Antibody Fv variants against a DUF3052 domain-containing protein

The binder covers a surface made of a short strand, the loop that follows it and a neighbouring helix, on a DUF3052 domain-containing protein from Chloroflexota. All structures and binding outcomes here are computed predictions, not assay measurements.

Target sequence: MDEKSFVKLGIKEHSSVLVFSPPEIVVQDISNMTLPSGSKISYIPNDLFDIALIFVRNQLDVLELAAASVAALKRGGNLWFAFPAKGSRLETDLSESVGWATLVDSGWSKKEYFDLNNGWTAIKFTEPRI

Starting Fv: VH: QVQLQESGPGLVKPSETLSLTCTVSGFSISDYYWHWVRQAPGKGLEWLGVISGKGYTFYNTPFTSRLTISVDTSKNQFSLKLSSVTAADTAVYYCARLGYRGDDHWGQGTLVTVSS VL: EIVLTQSPDFQSVTPKEKVTITCRASQSVNSHLHWYQQKPDQSPKLLIKHASTLQSGIPSRFSGSGSGTDFTLTINSLEAEDAATYYCQQLQSYPATFGQGTKLEIK

Folding the sequences together gives this model.
């Protein structure tokens, strides 16, 4: 995970960012990055955030973490889930198209995805319309 | 001007349920995370759990079977229920806002004694 | 989960001297470590947020440093009013945890 990933996730100056349940390599990568001015990272949902990046390893993780993740997001914020990439050593029952029913059934729409590197793919969800 | 105030019975019998309410003024409860912390007499601080303004909770591991934290947005309050209490649950109970951003806010604390 | 160990448990100090309190985490908390002061019969008061950020209204004689697992609270010129119990606290992961406390007395 690198600074190019920050731009794609929508991280800007003064962004509040939740990075929930990350692998240690991602925490190390973030600690070595220069963040946009005034931006801040939290690894627990302890506030409302502009960007949430939630690491999920399987469909059970999505079920358990989706509601808390949505609750931590500011209105109009960016919701991303990271899951094990194709060819990763991590076994998963998730893909770009499979395992997201909890979010889709709640009205969230899948939009885009990209490779975070280090064996993870990020997928973006757009919040429901009222 | 944000204020938190604990309220509830100061005396609870063993095996019964301890019930406390925190009333929040000066801010909407919906926008923040709200914590319960306790302190037994002469002891250190013990984190019990947290609730978001939208009702999502995390409980400290020893309390997962006995603790319920809830929020009532219409009254701007959040509450704690601790079931099956013993003398070990005698403590001063604090409600608090421990936010990622902004200042901390703590209630004054309320002593709850568990005794027959 | 994350155990915070403070040192010392207790210290008796002369006014105007420098006091150092340490907090060691059982695993990395990055900079999500906070320092509280508590006087008898009072609520905890936040002094330092995110390891080193001095809170509004806290005297400049208080400072914090460290990251990862090793953190320090420093009082550069102790005042009589600083007699209290001090706690470190982490919000890196739930459950949130506090150190066991350090009691400072004057004399």
């Amino acid at each position: 995970m690198d600074e190019k990933s920050f731009v794609k996730l929508g991280i800007k100056e003064h962004s509040s960012v939740l990075v929930f349940s990350p692998p240690e390599i991602v925490v190390q990568d973030i600690s070595n990055m220069t963040l946009p001015s005034g931006s801040k990272i939290s690894y627990i949902p302890n506030d409302l955030f502009d960007i949430a990046l939630i690491f999920v390893r399987n469909q059970l993780d999505v079920l358990e973490l989706a509601a808390a993740s949505v609750a931590a997001l500011k209105r109009g914020g960016n919701l991303w889930f990271a899951f094990p990439a194709k060819g990763s050593r991590l076994e998963t029952d998730l893909s770009e198209s499979v395992g997201w029913a909890t979010l889709v059934d709640s009205g969230w729409s899948k939009k885009e995805y990209f490779d975070l590197n280090n064996g993870w793919t990020a997928i973006k969800f757009t919040e429901p319309r009222i | 001007q944000v204020q938190l105030q604990e309220s509830g019975p100061g005396l609870v019998k063993p095996s019964e349920t301890l019930s406390l309410t925190c009333t929040v003024s000066g801010f909407s409860i919906s926008d923040y995370y709200w914590h319960w912390v306790r302190q037994a007499p002469g002891k250190g601080l013990e984190w019990l759990g947290v609730i978001s303004g939208k009702g999502y909770t995390f409980y400290n591991t020893p309390f997962t079977s006995r603790l319920t934290i809830s929020v009532d947005t219409s009254k701007n309050q959040f509450s704690l229920k601790l079931s099956s209490v013993t003398a070990a649950d005698t403590a001063v109970y604090y409600c608090a806002r421990l936010g990622y951003r902004g200042d901390d806010h703590w209630g004054q604390g309320t002593l709850v004694t568990v005794s027959s | 989960e994350i155990v915070l160990t403070q040192s010392p448990d207790f210290q008796s100090v002369t006014p105007k001297e420098k006091v150092t309190i340490t907090c060691r985490a059982s695993q990395s908390v990055n900079s999500h470590l906070h320092w509280y002061q508590q006087k008898p019969d009072q609520s905890p008061k936040l002094l330092i947020k995110h390891a080193s950020t001095l809170q509004s209204g806290i005297p400049s004689r208080f400072s914090g440093s460290g990251s990862g697992t090793d953190f320090t609270l420093t009082i550069n010129s102790l005042e009589a009013e600083d007699a209290a119990t001090y706690y470190c606290q982490q919000l890196q992961s739930y459950p949130a945890t506090f150190g066991q406390g350090t009691k400072l007395e004057i004399k």

Binder residues are marked HC (heavy chain) or LC (light chain), and unmarked residues belong to the target. Numbering runs sequentially along each chain, not by an antibody scheme. Each variant is compared with the baseline, the best design so far.

Think of Y to F at LC position 94, in CDR-L3, as a large predicted downgrade to binding. LC Y94 rests against target I44 and P45 and hydrogen bonds to the P45 backbone. Phenylalanine keeps the ring without the hydroxyl, and the Fv can no longer be placed reliably, which suggests that the hydrogen bond matters. The starting design remains the baseline.

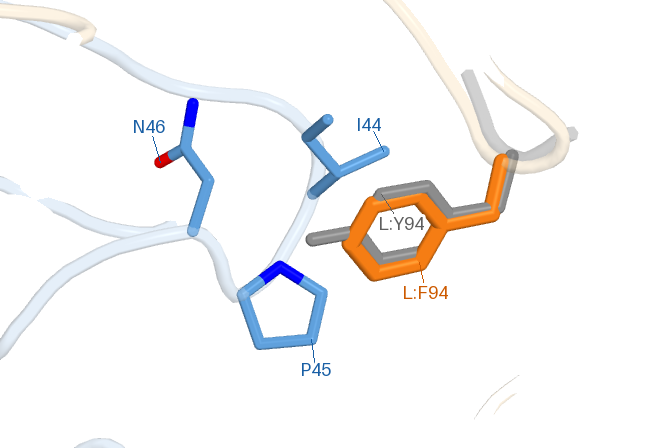
Y to F at LC position 94, overlaid on the baseline pose, with the old side chain gray, the new one orange and target I44, P45 and N46 blue. Only one of the repeated predictions is pictured each time, with dashes for its possible hydrogen bonds; only those that persist from model to model count as bonds in the text.

The variant with Y to N at HC position 100, in CDR-H3, is predicted to bind the target better. The tyrosine lies across K40, S42, N46 and D47 and hydrogen bonds to the I41 backbone. Asparagine engages only D47, through packing and a backbone hydrogen bond. A small polar residue may fit beside this acidic loop residue more easily than a bulky ring, despite covering less surface. This variant becomes the baseline.

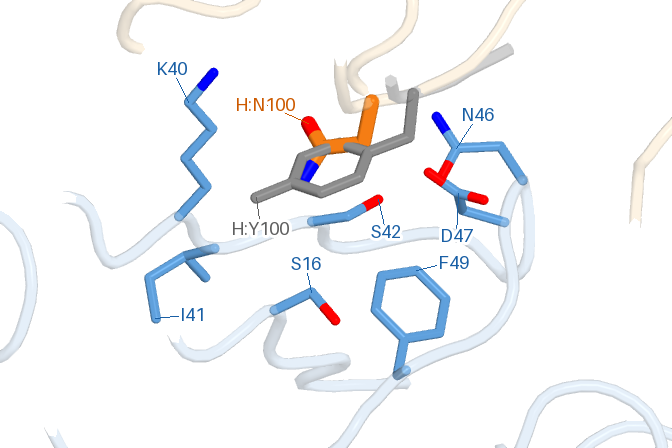
Y to N at HC position 100, with target K40, I41, S42, N46 and D47.

A to E at LC position 96, in CDR-L3, is expected to weaken binding greatly. The alanine has no consistent contact with the target, and the glutamate variant has no dependable binding geometry. Contacts do not explain the loss, though a larger, charged side chain may be hard to accommodate here. Alanine stays.

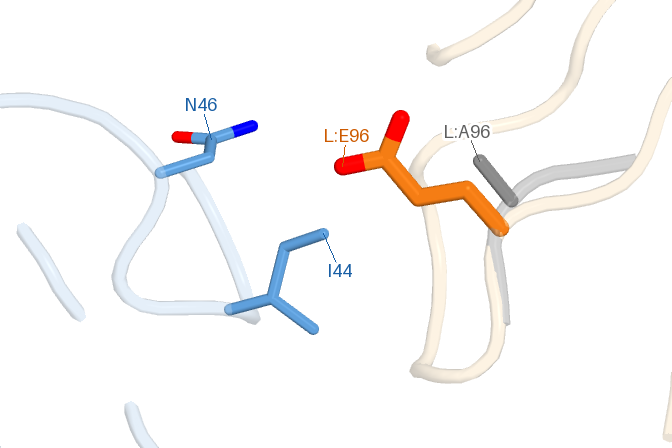
A to E at LC position 96, with target I44 and N46.

Change: Y to V at LC position 94. Predicted effect on the binder's hold on the target: much looser. Valine has neither the ring that covers I44 and P45 nor a hydroxyl to offer the P45 backbone, which plausibly explains why the complex becomes uncertain. The baseline is unchanged.

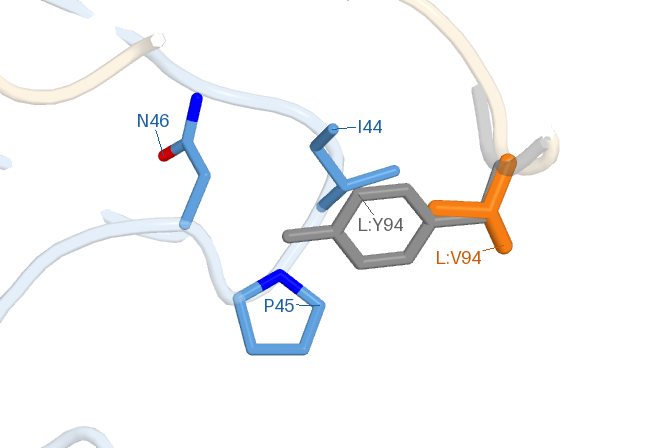
Y to V at LC position 94, overlaid on the baseline pose, with target I44, P45 and N46.

Think of Q to V at LC position 92, in CDR-L3, as a major downgrade to modelled binding. In this baseline the glutamine only grazes Y43 and I44, yet with valine no convincing complex forms. Such light contacts hardly account for the drop; a short, beta-branched side chain may disturb the CDR or fail to reach Y43. The substitution is dropped.

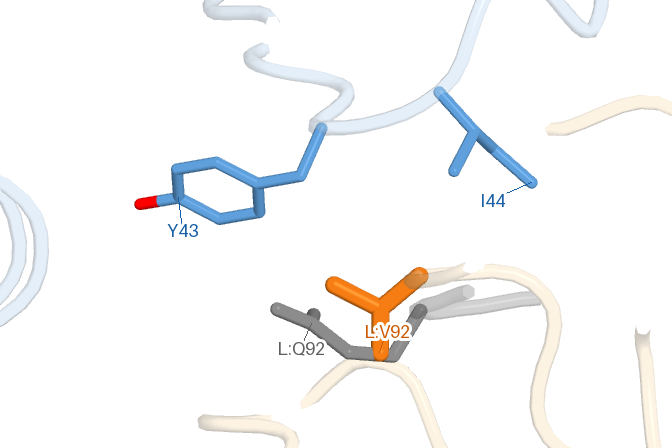
Q to V at LC position 92, with target Y43 and I44.

The variant with Y to L at LC position 94 is predicted to bind far worse. Leucine could in principle give I44 and P45 a nonpolar partner, but it is not flat and its side chain cannot hydrogen bond. The placement of the Fv becomes unreliable, so hydrophobic bulk alone appears insufficient. Tyrosine stays.

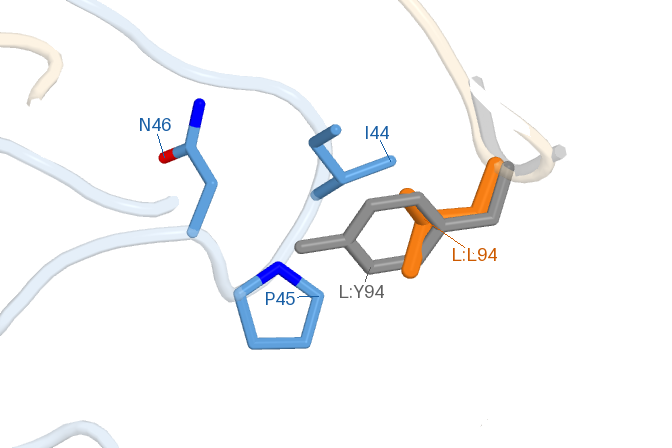
Y to L at LC position 94, overlaid on the baseline pose, with target I44, P45 and N46.

Y to H at HC position 33, in CDR-H1, is expected to weaken binding sharply. HC Y33 lies along P45, N46 and D47 in the target loop. Histidine is also aromatic, but its smaller, more polar ring may cover that stretch poorly. The variant gives no trustworthy structure in which to check this and is set aside.

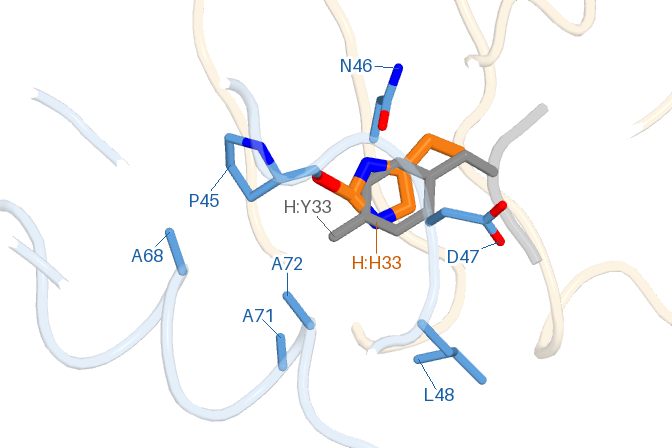
Y to H at HC position 33, with target P45, N46, D47, L48, A68, A71 and A72.

Change: D to G at HC position 31, in CDR-H1. Computed effect on the binder's hold: much looser. The aspartate only brushes L48, and with glycine the binding mode is unresolved. That faint contact is an unlikely explanation, so the side chain may instead help maintain the shape of CDR-H1. Aspartate is retained.

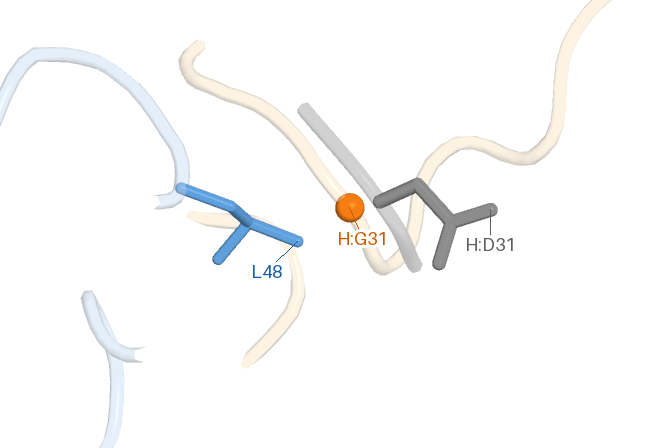
D to G at HC position 31, overlaid on the baseline pose, with target L48.

Think of R to M at HC position 101, in CDR-H3, as a roughly neutral substitution for predicted binding. Arginine forms a salt bridge and a backbone hydrogen bond with D47, but also sits near the positive charge of K74. Methionine keeps the backbone bond and packs against S16, K40 and D47. The added packing and relief from repulsion may offset the lost salt bridge. The baseline keeps arginine.

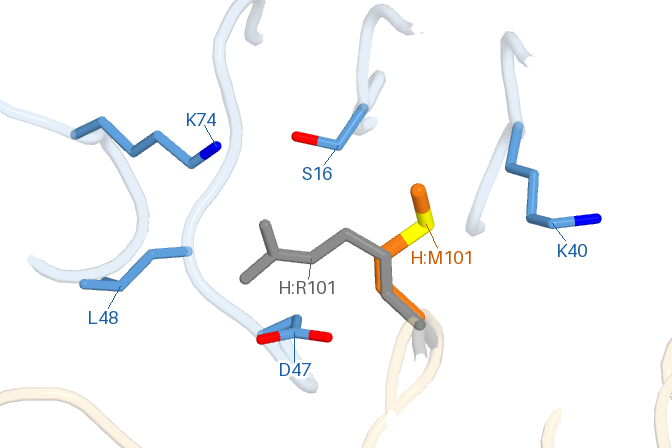
R to M at HC position 101, with target S16, K40, D47, L48 and K74.

The variant with D to N at HC position 31 binds far worse in the prediction. Asparagine nearly matches the shape of aspartate but lacks its charge, and the Fv again finds no clear placement. Together with the glycine result, this suggests a role for the carboxylate that the marginal L48 contact does not reveal. The baseline stands.

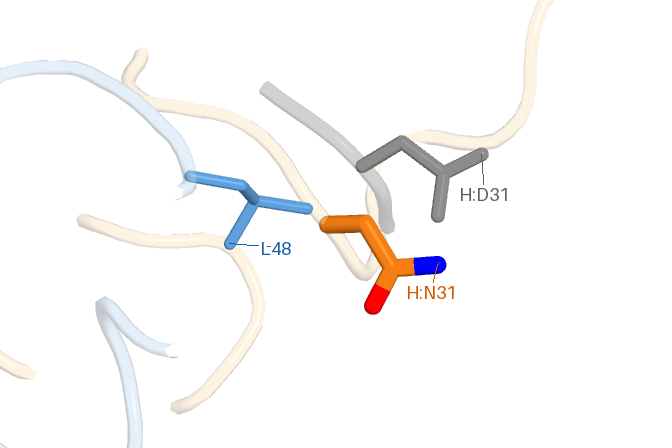
D to N at HC position 31, with target L48.

L to T at HC position 98, in CDR-H3, is expected to weaken binding. Both side chains make only glancing contact with N46, and the variant even adds packing between HC F58 and target F20. The contacts leave the loss unexplained, although leucine may support the CDR from within the Fv. Leucine stays.

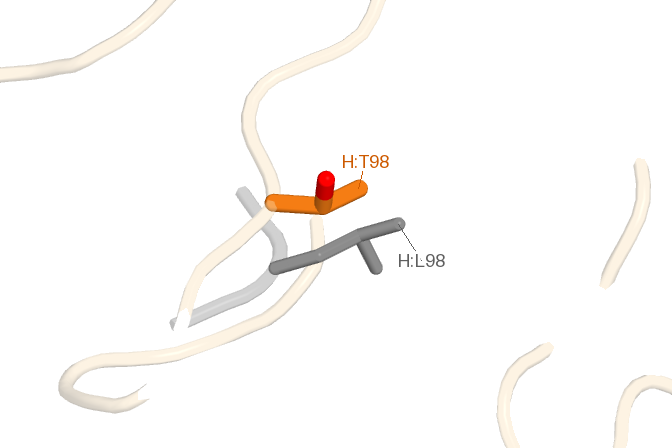
L to T at HC position 98, with no target residue near enough to be drawn.

Change: S to G at LC position 93, in CDR-L3. Predicted effect on the binder's hold: much looser. Serine just skims I44, and the glycine variant has no well-defined position on the target. Extra backbone flexibility may unsettle the neighbouring LC Y94. The substitution is not kept.

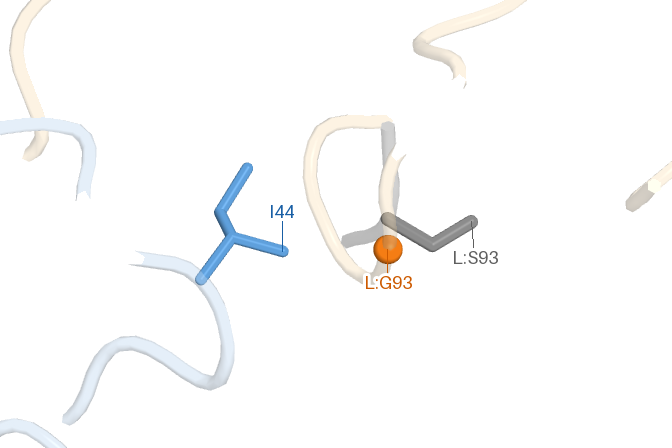
S to G at LC position 93, with target I44.

Think of Y to I at HC position 56, in CDR-H2, as a large predicted upgrade to binding. In the baseline the tyrosine contacts only A68, whereas isoleucine sits against A67, A68 and A71. These alanines form a shallow nonpolar face on the target helix, which a compact aliphatic side chain seems to fit better than a long phenol. Elsewhere, HC D31 now packs against L48, and HC R101 is no longer close to K74. This variant becomes the baseline.

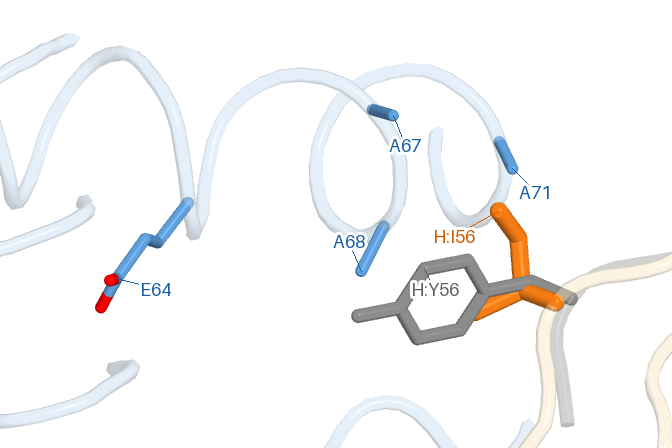
Y to I at HC position 56, with target E64, A67, A68 and A71.

The variant with Q to F at LC position 92 is predicted to bind better. Glutamine packs against Y43 in the current baseline, and phenylalanine keeps that partner while offering it an aromatic surface. In CDR-L1, LC H32 gains contact with Y43 and LC N30 gains a hydrogen bond to target S31, while the packing of HC D31 against L48 is lost. Given the earlier valine result, reach and shape probably matter more here than hydrophobicity alone. Phenylalanine is carried forward.

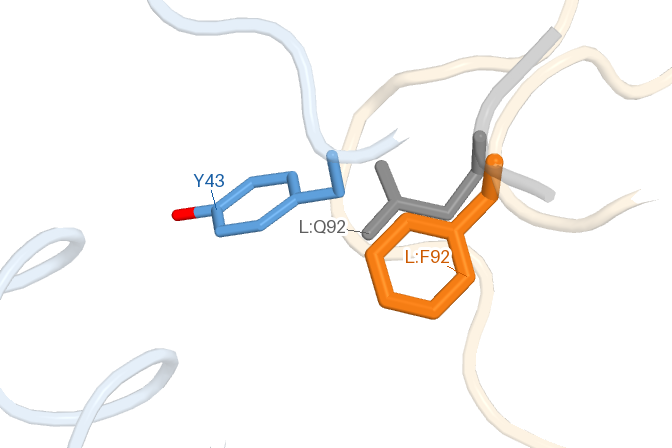
Q to F at LC position 92, with target Y43.

Y to L at LC position 94, repeated on this newer baseline, is expected to weaken binding greatly. The tyrosine still covers I44 and P45 and bonds to the P45 backbone, and leucine again leaves the complex poorly defined. The gains elsewhere apparently cannot compensate, so the baseline is unchanged.

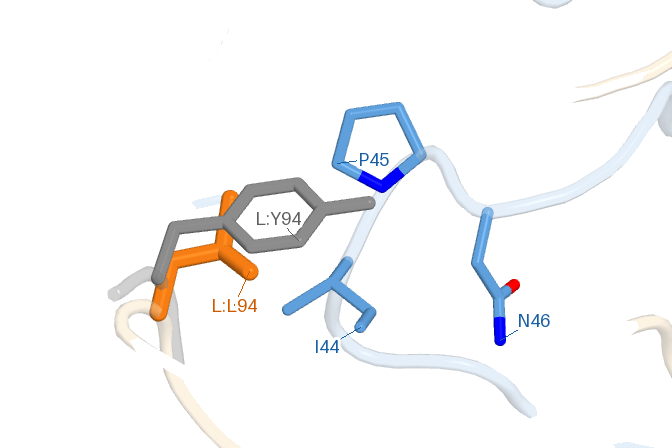
Y to L at LC position 94, with target I44, P45 and N46.

The best design combines Y to N at HC position 100, Y to I at HC position 56 and Q to F at LC position 92. It is predicted to bind far better than the start, with a confidently modelled interface.

Final Fv: VH: QVQLQESGPGLVKPSETLSLTCTVSGFSISDYYWHWVRQAPGKGLEWLGVISGKGITFYNTPFTSRLTISVDTSKNQFSLKLSSVTAADTAVYYCARLGNRGDDHWGQGTLVTVSS VL: EIVLTQSPDFQSVTPKEKVTITCRASQSVNSHLHWYQQKPDQSPKLLIKHASTLQSGIPSRFSGSGSGTDFTLTINSLEAEDAATYYCQQLFSYPATFGQGTKLEIK

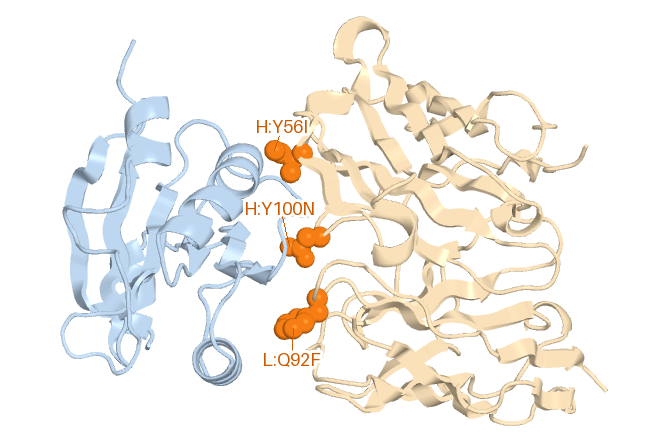
The final complex, with the target pale blue, the binder pale orange and the side chains that differ from the start as orange spheres.

The predictions favor a binder centred on the target loop from Y43 to D47. They favor tyrosine at LC position 94, with its ring against I44 and P45 and a hydrogen bond to the P45 backbone, and tyrosine at HC position 33 along P45 to D47. LC L91 and HC F58 add packing on I44 and P45 respectively, though neither is varied. Target Y43 is best served by an aromatic ring at LC position 92, and the alanine face of the helix by a compact aliphatic residue at HC position 56. Beside D47, a small polar residue is preferred at HC position 100, while HC position 101 accepts arginine or methionine, both keeping the backbone hydrogen bond.

The predictions disfavor phenylalanine, valine or leucine at LC position 94, histidine at HC position 33 and valine at LC position 92. They also argue against treating lightly contacting positions as free to change: avoid removing the acid at HC position 31, or placing threonine at HC position 98, glycine at LC position 93 or glutamate at LC position 96.